Target, the chaperone protein DnaJ from Bacteroidota (possibly a single domain of it): MVEIDLYTAVLGGEVTIPTLDGSVNLVVKPETQNNTKVRLKGKGFPIYKKEGEFGDLFVTYLVKLPTHLTQREKELFQELKNIKK

Starting binder, a 70-residue minibinder: DEEAELEAFFDEFIEKNMSDLSEKDKAFAKEQFKEWAEAAKKRGNSVKNFKAMMNVNAEQVREEIIAMLQ

Folding the sequences together gives this model.
Amino acid sequence: MVEIDLYTAVLGGEVTIPTLDGSVNLVVKPETQNNTKVRLKGKGFPIYKKEGEFGDLFVTYLVKLPTHLTQREKELFQELKNIKK
Amino acid sequence: DEEAELEAFFDEFIEKNMSDLSEKDKAFAKEQFKEWAEAAKKRGNSVKNFKAMMNVNAEQVREEIIAMLQ
């Protein structure tokens, strides 16, 4: 499970994933839902008894809601809640 | 001493994520983790990032080990 903040999930951005080879930067699409699963081809673990071959890494996003909001932040979230299409 | 650091990390990881396995299967898992750590080191990965990789992907790490034991 890889945590992404609410703003990255909503607005899009990048997240860095640690892998066996180092790190990979993933583009997070705008409006990405919680529990979205991303396949990183060949970034998994060595395939048992198959030298030099690696499986895939499956990454699931955990969208983390902000906590300890300032008064201003609470006001902004309330405005978003009130907005009509 | 990176070897001692990794040894302690693997023991802690196994206790946290694989406490249900037999001592024989835990030993097997630890040997696989050592091989993965060597592969990571040869590819230039830091010990810090390797440990992060294990923790972030703990469920898949467990599934990989269990599949090897089949």
């Amino acid at each position: 499970m890889v945590e992404i903040d609410l703003y990255t999930a909503v607005l899009g951005g990048e997240v860095t994933i640690p892998t066996l080879d180092g790190s990979v930067n993933l583009v997070v699409k705008p409006e990405t839902q919680n529990n979205t699963k991303v396949r990183l081809k060949g970034k998994g673990f060595p395939i048992y008894k198959k030298e030099g071959e690696f499986g895939d890494l499956f990454v699931t996003y955990l969208v983390k809601l902000p906590t300890h909001l300032t008064q201003r932040e609470k006001e902004l979230f309330q405005e978003l809640k009130n907005i009509k299409k | 001493d990176e070897e001692a650091e990794l040894e302690a990390f693997f023991d802690e990881f196994i206790e946290k994520n694989m406490s249900d396995l037999s001592e024989k299967d835990k030993a097997f898992a630890k040997e696989q983790f050592k091989e993965w750590a060597e592969a990571a080191k040869k590819r230039g990965n830091s010990v810090k990032n390797f440990k992060a990789m294990m923790n972030v992907n703990a469920e898949q790490v467990r599934e990989e080990i269990i599949a090897m034991l089949q």

None of these binders was made or assayed, so every structure and every effect on binding is a prediction.

## Variant 1: M53F

In helix 3 of the starting binder, M53 lay against the target's P18, T19, L20 and F45. M53F was predicted to impair binding. The ring kept those contacts and added target L57, and binder F50 reached target L20, but binder F28 lost target Y48. The rigid ring may have shifted how the binder sat.

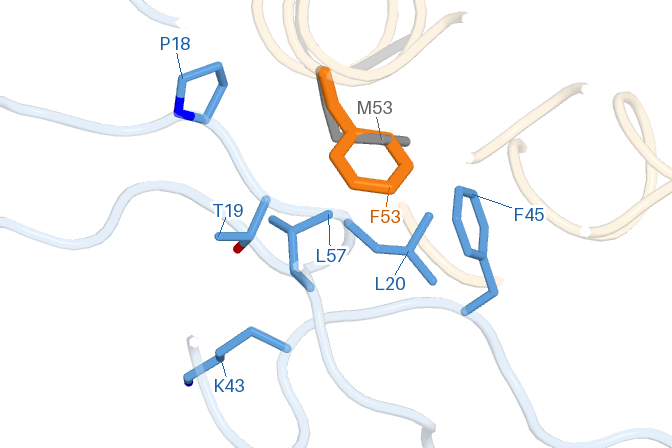
M53F near target P18, L20, F45 and L57, with the old side chain gray, the new one orange and target residues blue. Only one of the repeated predictions is pictured each time, with dashes for its possible hydrogen bonds; the description keeps to bonds found in a majority of the models.

## Variant 2: M53Y

M53Y put tyrosine into the same patch, among target P18, T19, L20 and F45. The calculation strongly disfavored it, and no reliable bound arrangement emerged. Tyrosine probably added the cost of burying a hydroxyl to the awkward fit of a ring.

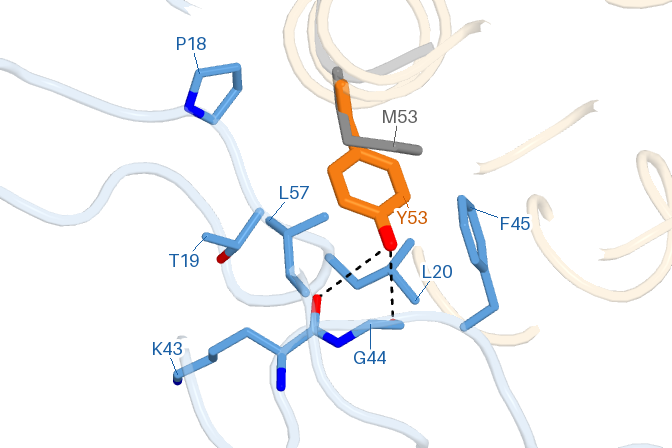
M53Y near target P18, L20 and F45.

## Variant 3: N45S

N45S shortened a binder loop residue that hydrogen-bonded to the backbone of target T19 and L20 and touched D21. By the model, this variant was far less likely to bind, and its position on the target was uncertain. Serine presumably lacked the reach and the amide group needed to hold both backbone sites.

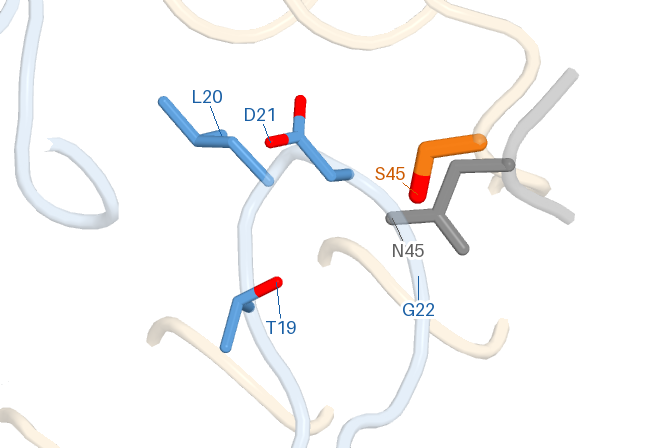
N45S beside target T19, L20 and D21.

## Variant 4: Q60N

Binder Q60, in helix 3, rested on target F45 and L57 and hydrogen-bonded to the backbone of D56 and F58. With Q60N, the modelled interface deteriorated sharply, leaving no dependable placement. The amide was retained, but on a side chain one carbon shorter it probably fell short of its partners.

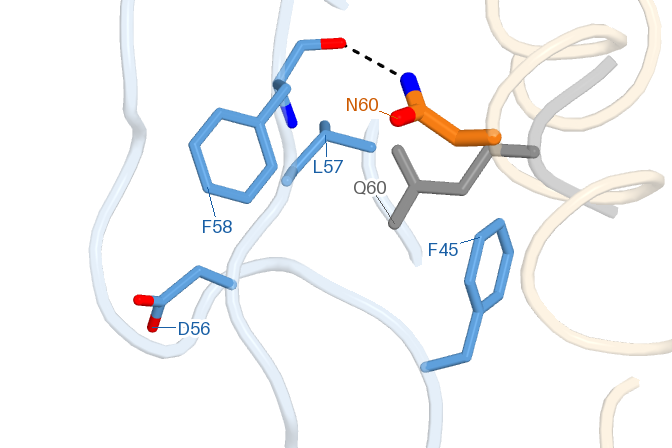
Q60N near target F45, D56, L57 and F58.

## Variant 5: N57S

N57S trimmed a helix 3 residue of the binder that leaned on the target's L57. It was predicted to improve binding and became the running best.

Serine only grazed target F45 and L57. Elsewhere, binder Q32 met target Y48 and binder N49 gained contacts with target T19 and G22, while binder Q60 and E64 lost target F45. Asparagine may have suited this nonpolar spot poorly, so that removing it let the binder settle.

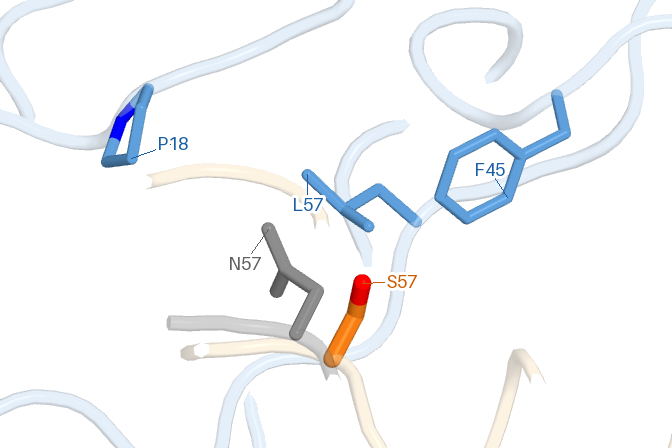
N57S near target P18, F45 and L57.

## Variant 6: M53F

M53F was tried again, now with N57S in place and the methionine touching target P18, T19, L20, G44, F45 and L57. The variant was less likely to bind than the running best, by the model. The ring kept all of these but G44. Binder Q60 and E64 regained target F45, yet binder F28 and Q32 lost target Y48, again suggesting that the ring displaced the binder.

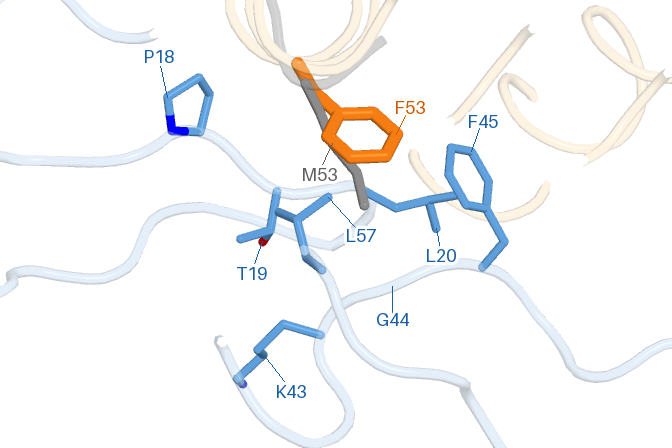
M53F near target P18, L20, G44, F45 and L57.

## Variant 7: Q60M

Q60M removed the binder amide that bonded to the backbone of target D56 and F58, beside L57. The calculation heavily disfavored the mutation and could not place the binder with confidence. Methionine has about the right length but cannot replace those hydrogen bonds, so reach alone was apparently insufficient.

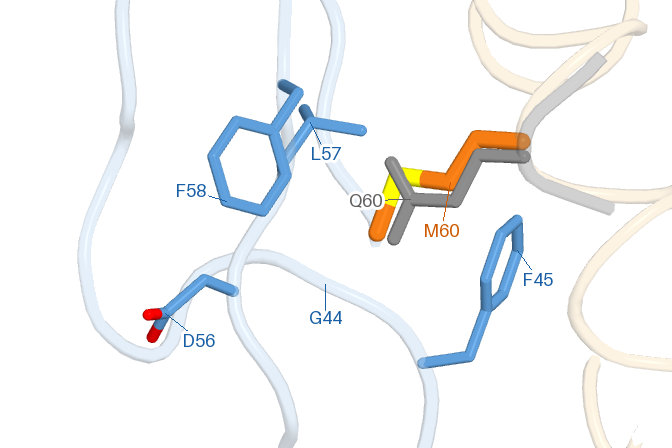
Q60M near target D56, L57 and F58.

## Variant 8: M68W

Near the end of helix 3, binder M68 touched target Y48. M68W was predicted to impair binding severely. Tryptophan kept Y48 and also reached target I47, so the contacts did not explain the loss.

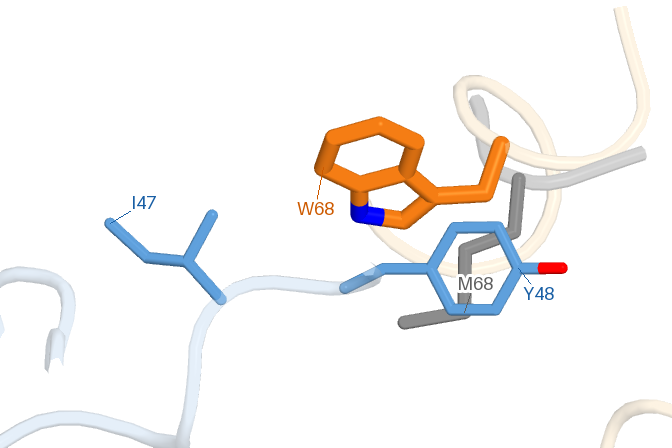
M68W beside target I47 and Y48.

## Variant 9: W36I

W36I replaced the binder's helix 2 tryptophan, which covered target F45 and P46. The model rated this variant much less likely to bind and found no convincing complex. Isoleucine is hydrophobic too, but it probably could not replace the broad, flat face that tryptophan offered to the target's rings.

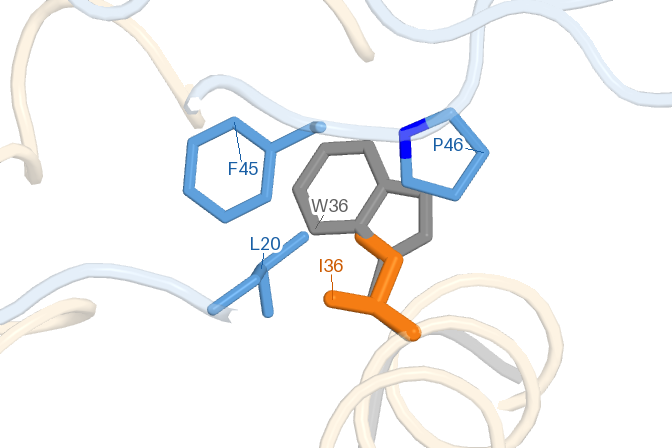
W36I near target L20, F45 and P46.

## Variant 10: M53Q

M53Q put a polar side chain where the binder's methionine met target P18, T19, L20, G44, F45 and L57. The modelled interface deteriorated greatly, with no trustworthy binding geometry. Glutamine resembles methionine in length and flexibility, so burying its amide in a largely nonpolar patch was the likely problem.

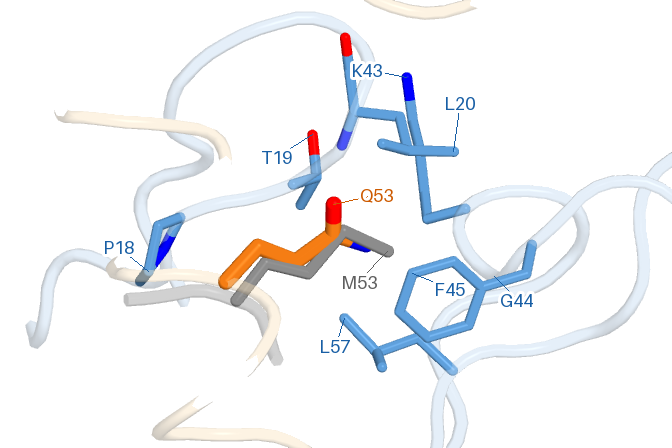
M53Q near target P18, L20, F45 and L57.

## Variant 11: F28N

Binder F28, in helix 2, lay against target Y48. F28N was strongly disfavored by the calculation. Asparagine made no lasting contact with the target, binder Q32 also lost Y48, and binder M53 lost target L57. The aromatic pairing had probably steadied this edge of the interface.

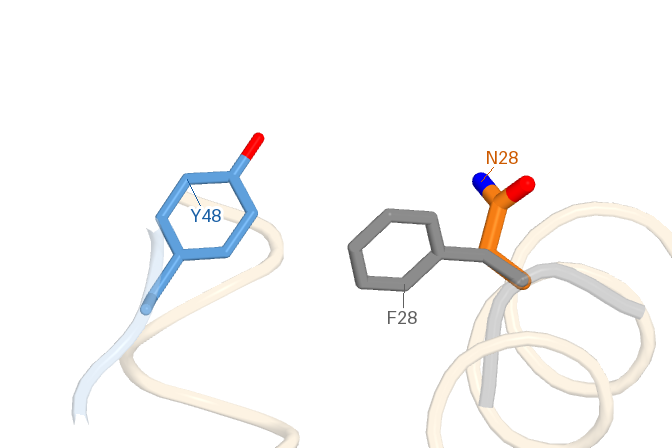
F28N near target Y48.

## Variant 12: R43F

R43F replaced a helix 2 arginine of the binder that touched target L20 and F54 and formed a salt bridge with D21. The modelled interface improved, and the mutation joined N57S in the running best.

Phenylalanine contacted all three target residues, although the salt bridge was gone and binder N49 lost some contacts along target T19, G22 and S23. Salt bridges near solvent often contribute little, and covering L20 and F54 with a ring was probably worth more.

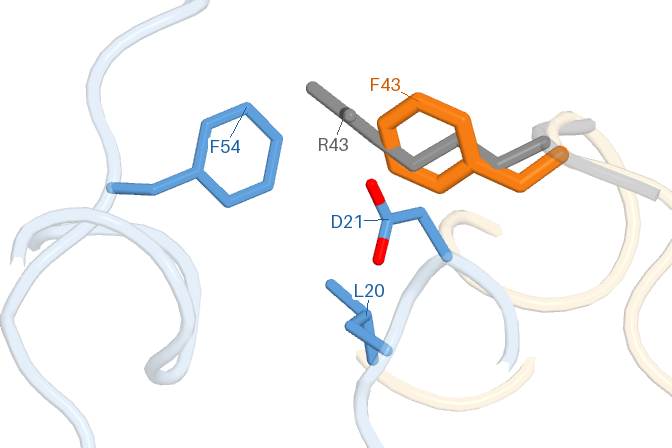
R43F near target L20, D21 and F54.

## Variant 13: S57F

Binder S57 only brushed target M1, F45 and L57. With S57F, the design was more likely to bind, by the model, and this became the running best.

The ring lay against the target strand residues I17, L57 and V59. Binder Q60 and E64 recovered target F45, while binder M53 gave up target G44 and L57, and binder N49 lost target P18. Phenylalanine apparently filled a hydrophobic space that asparagine and serine had left mostly unused.

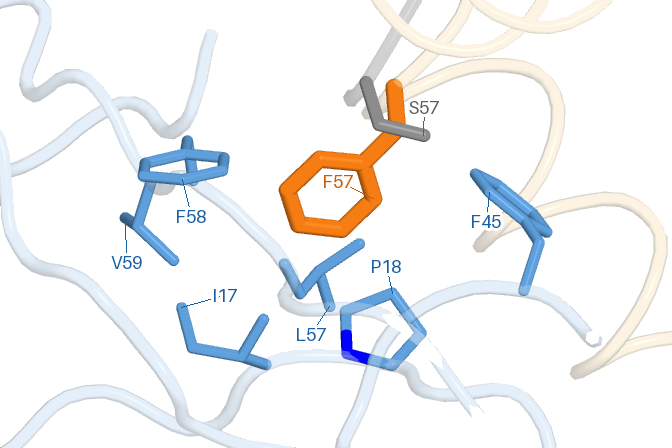
S57F near target I17, L57 and V59.

## Variant 14: E38A

E38A changed a helix 2 residue of the binder that had no persistent contact with the target. Predicted binding was essentially unchanged, and the running best stood. Alanine made no contact either, and it suits helices, so there was probably little to disturb.

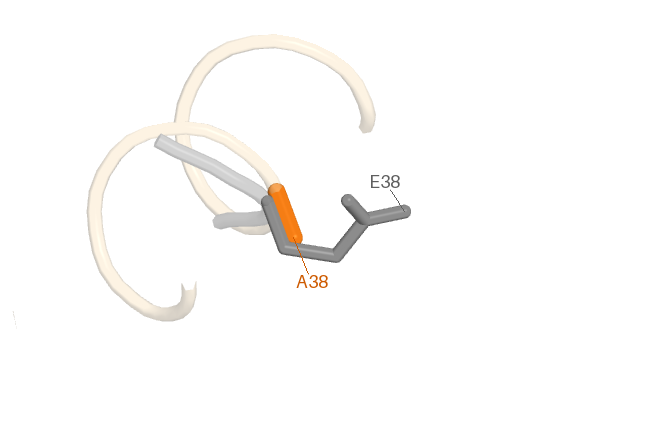
E38A, with no target residue close enough to draw.

## Variant 15: E2D

Binder E2, at the start of helix 1, was also away from the interface. The calculation was indifferent to E2D, which was not carried forward. Aspartate kept the charge and likewise stayed clear of the target.

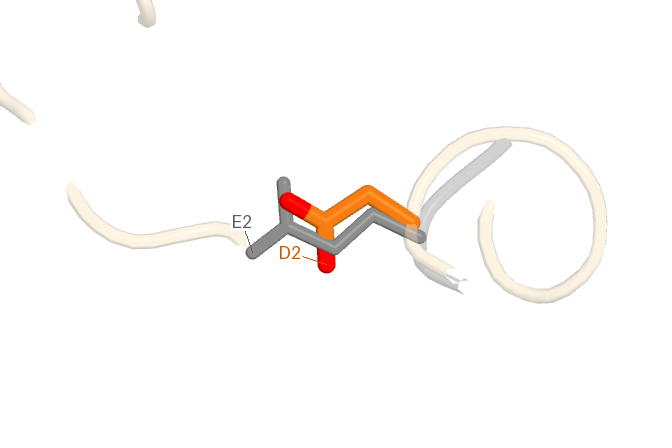
E2D, with no target residue near enough to show.

## Variant 16: N49Y

N49Y enlarged a helix 3 residue of the binder that hydrogen-bonded to the backbone of target G22. A large impairment of binding was predicted.

Tyrosine touched target P18, T19 and G22 and bonded to the backbone of T19, G22 and S23, and binder F57 reached target P18. However, binder N45 lost its bond to target T19, and binder A52 lost target P18. The new contacts may have come at the expense of better-placed ones.

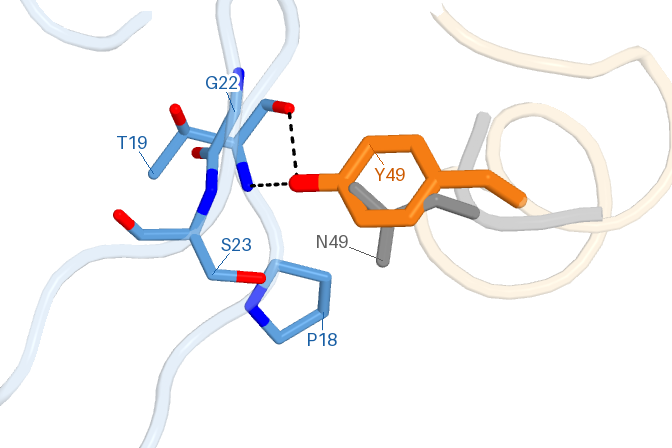
N49Y beside target P18, T19, G22 and S23.

## Variant 17: Q60E

Q60E swapped amide for carboxylate where the binder met target F45 and L57 and the backbone of D56 and F58. The modelled interface deteriorated. Glutamate made only glancing contact with target M1, F45 and F58, and both hydrogen bonds disappeared. A carboxylate cannot donate to a backbone carbonyl and is costly to bury, which likely explained the loss.

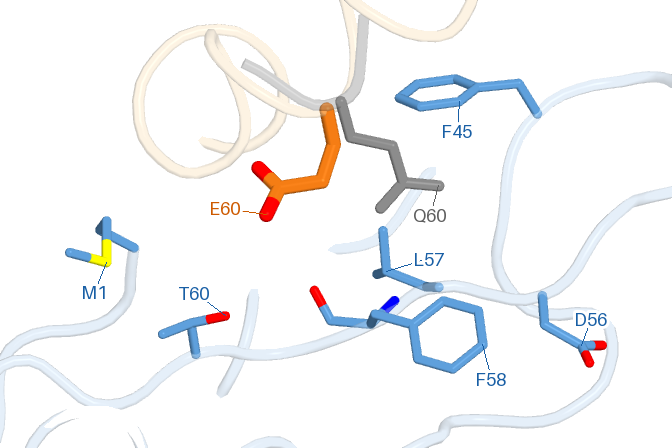
Q60E near target F45, D56, L57 and F58.

## Variant 18: A40G

In helix 2, binder A40 touched target L20 with its methyl group. A40G left the design about as likely to bind, by the model, and was not kept. Glycine scarcely reached L20, suggesting that this small contact mattered little.

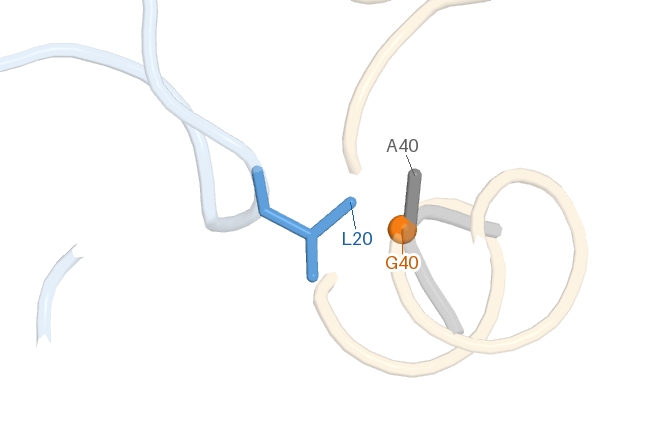
A40G beside target L20.

## Variant 19: F57H

F57H exchanged the binder ring lying on target I17, L57 and V59 for a smaller, polar one. The calculation favored neither residue clearly, so phenylalanine stayed. Histidine kept target L57 and hydrogen-bonded to the backbone of P18, perhaps offsetting the lost contact with I17 and V59.

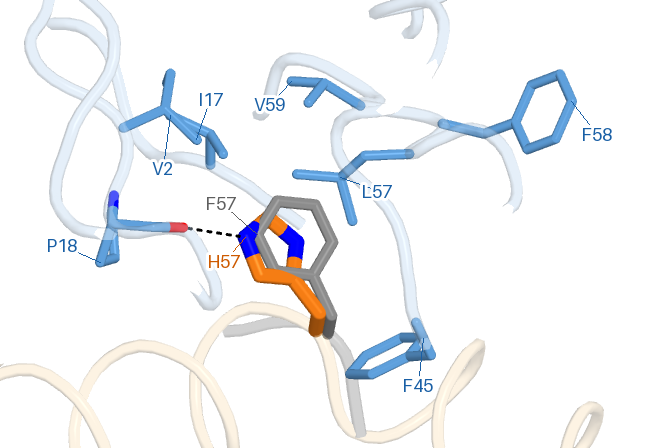
F57H near target I17, P18, L57 and V59.

## The final design

The best design overall was variant 13, carrying R43F and N57F, the latter reached by way of serine. By the model, it was far more likely to bind than the starting binder, and its interface was predicted with confidence.

Final sequence: DEEAELEAFFDEFIEKNMSDLSEKDKAFAKEQFKEWAEAAKKFGNSVKNFKAMMNVFAEQVREEIIAMLQ

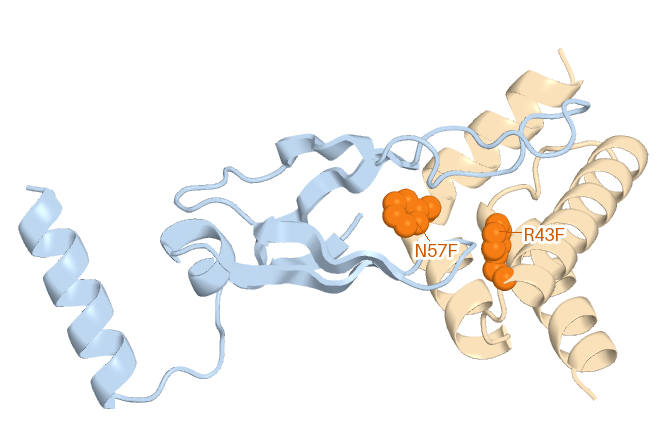
The whole final complex, with the target pale blue, the binder pale orange and the side chains that differ from the start as orange spheres.

## What this target wants from a binder

The predictions favored nonpolar cover for the target's hydrophobic surface. At binder position 53, flexible methionine suited target P18, L20 and F45 better than a ring or an amide. Aromatic residues were preferred elsewhere: binder F28 on target Y48, binder W36 on target F45 and P46, and binder F43 on target L20 and F54. Binder position 57 favored a ring against target L57, with phenylalanine and histidine about equal.

The calculation also favored two precisely placed amides: binder N45 for the backbone of target T19 and L20, and binder Q60 for that of target D56 and F58. Binder positions 2, 38 and 40 tolerated the mutations tried.

The changes to avoid, according to the predictions, were shortening either amide, making position 60 charged or nonpolar, shrinking the rings at 28 and 36, and putting bulky rings at 49, 53 or 68, even where they added contacts.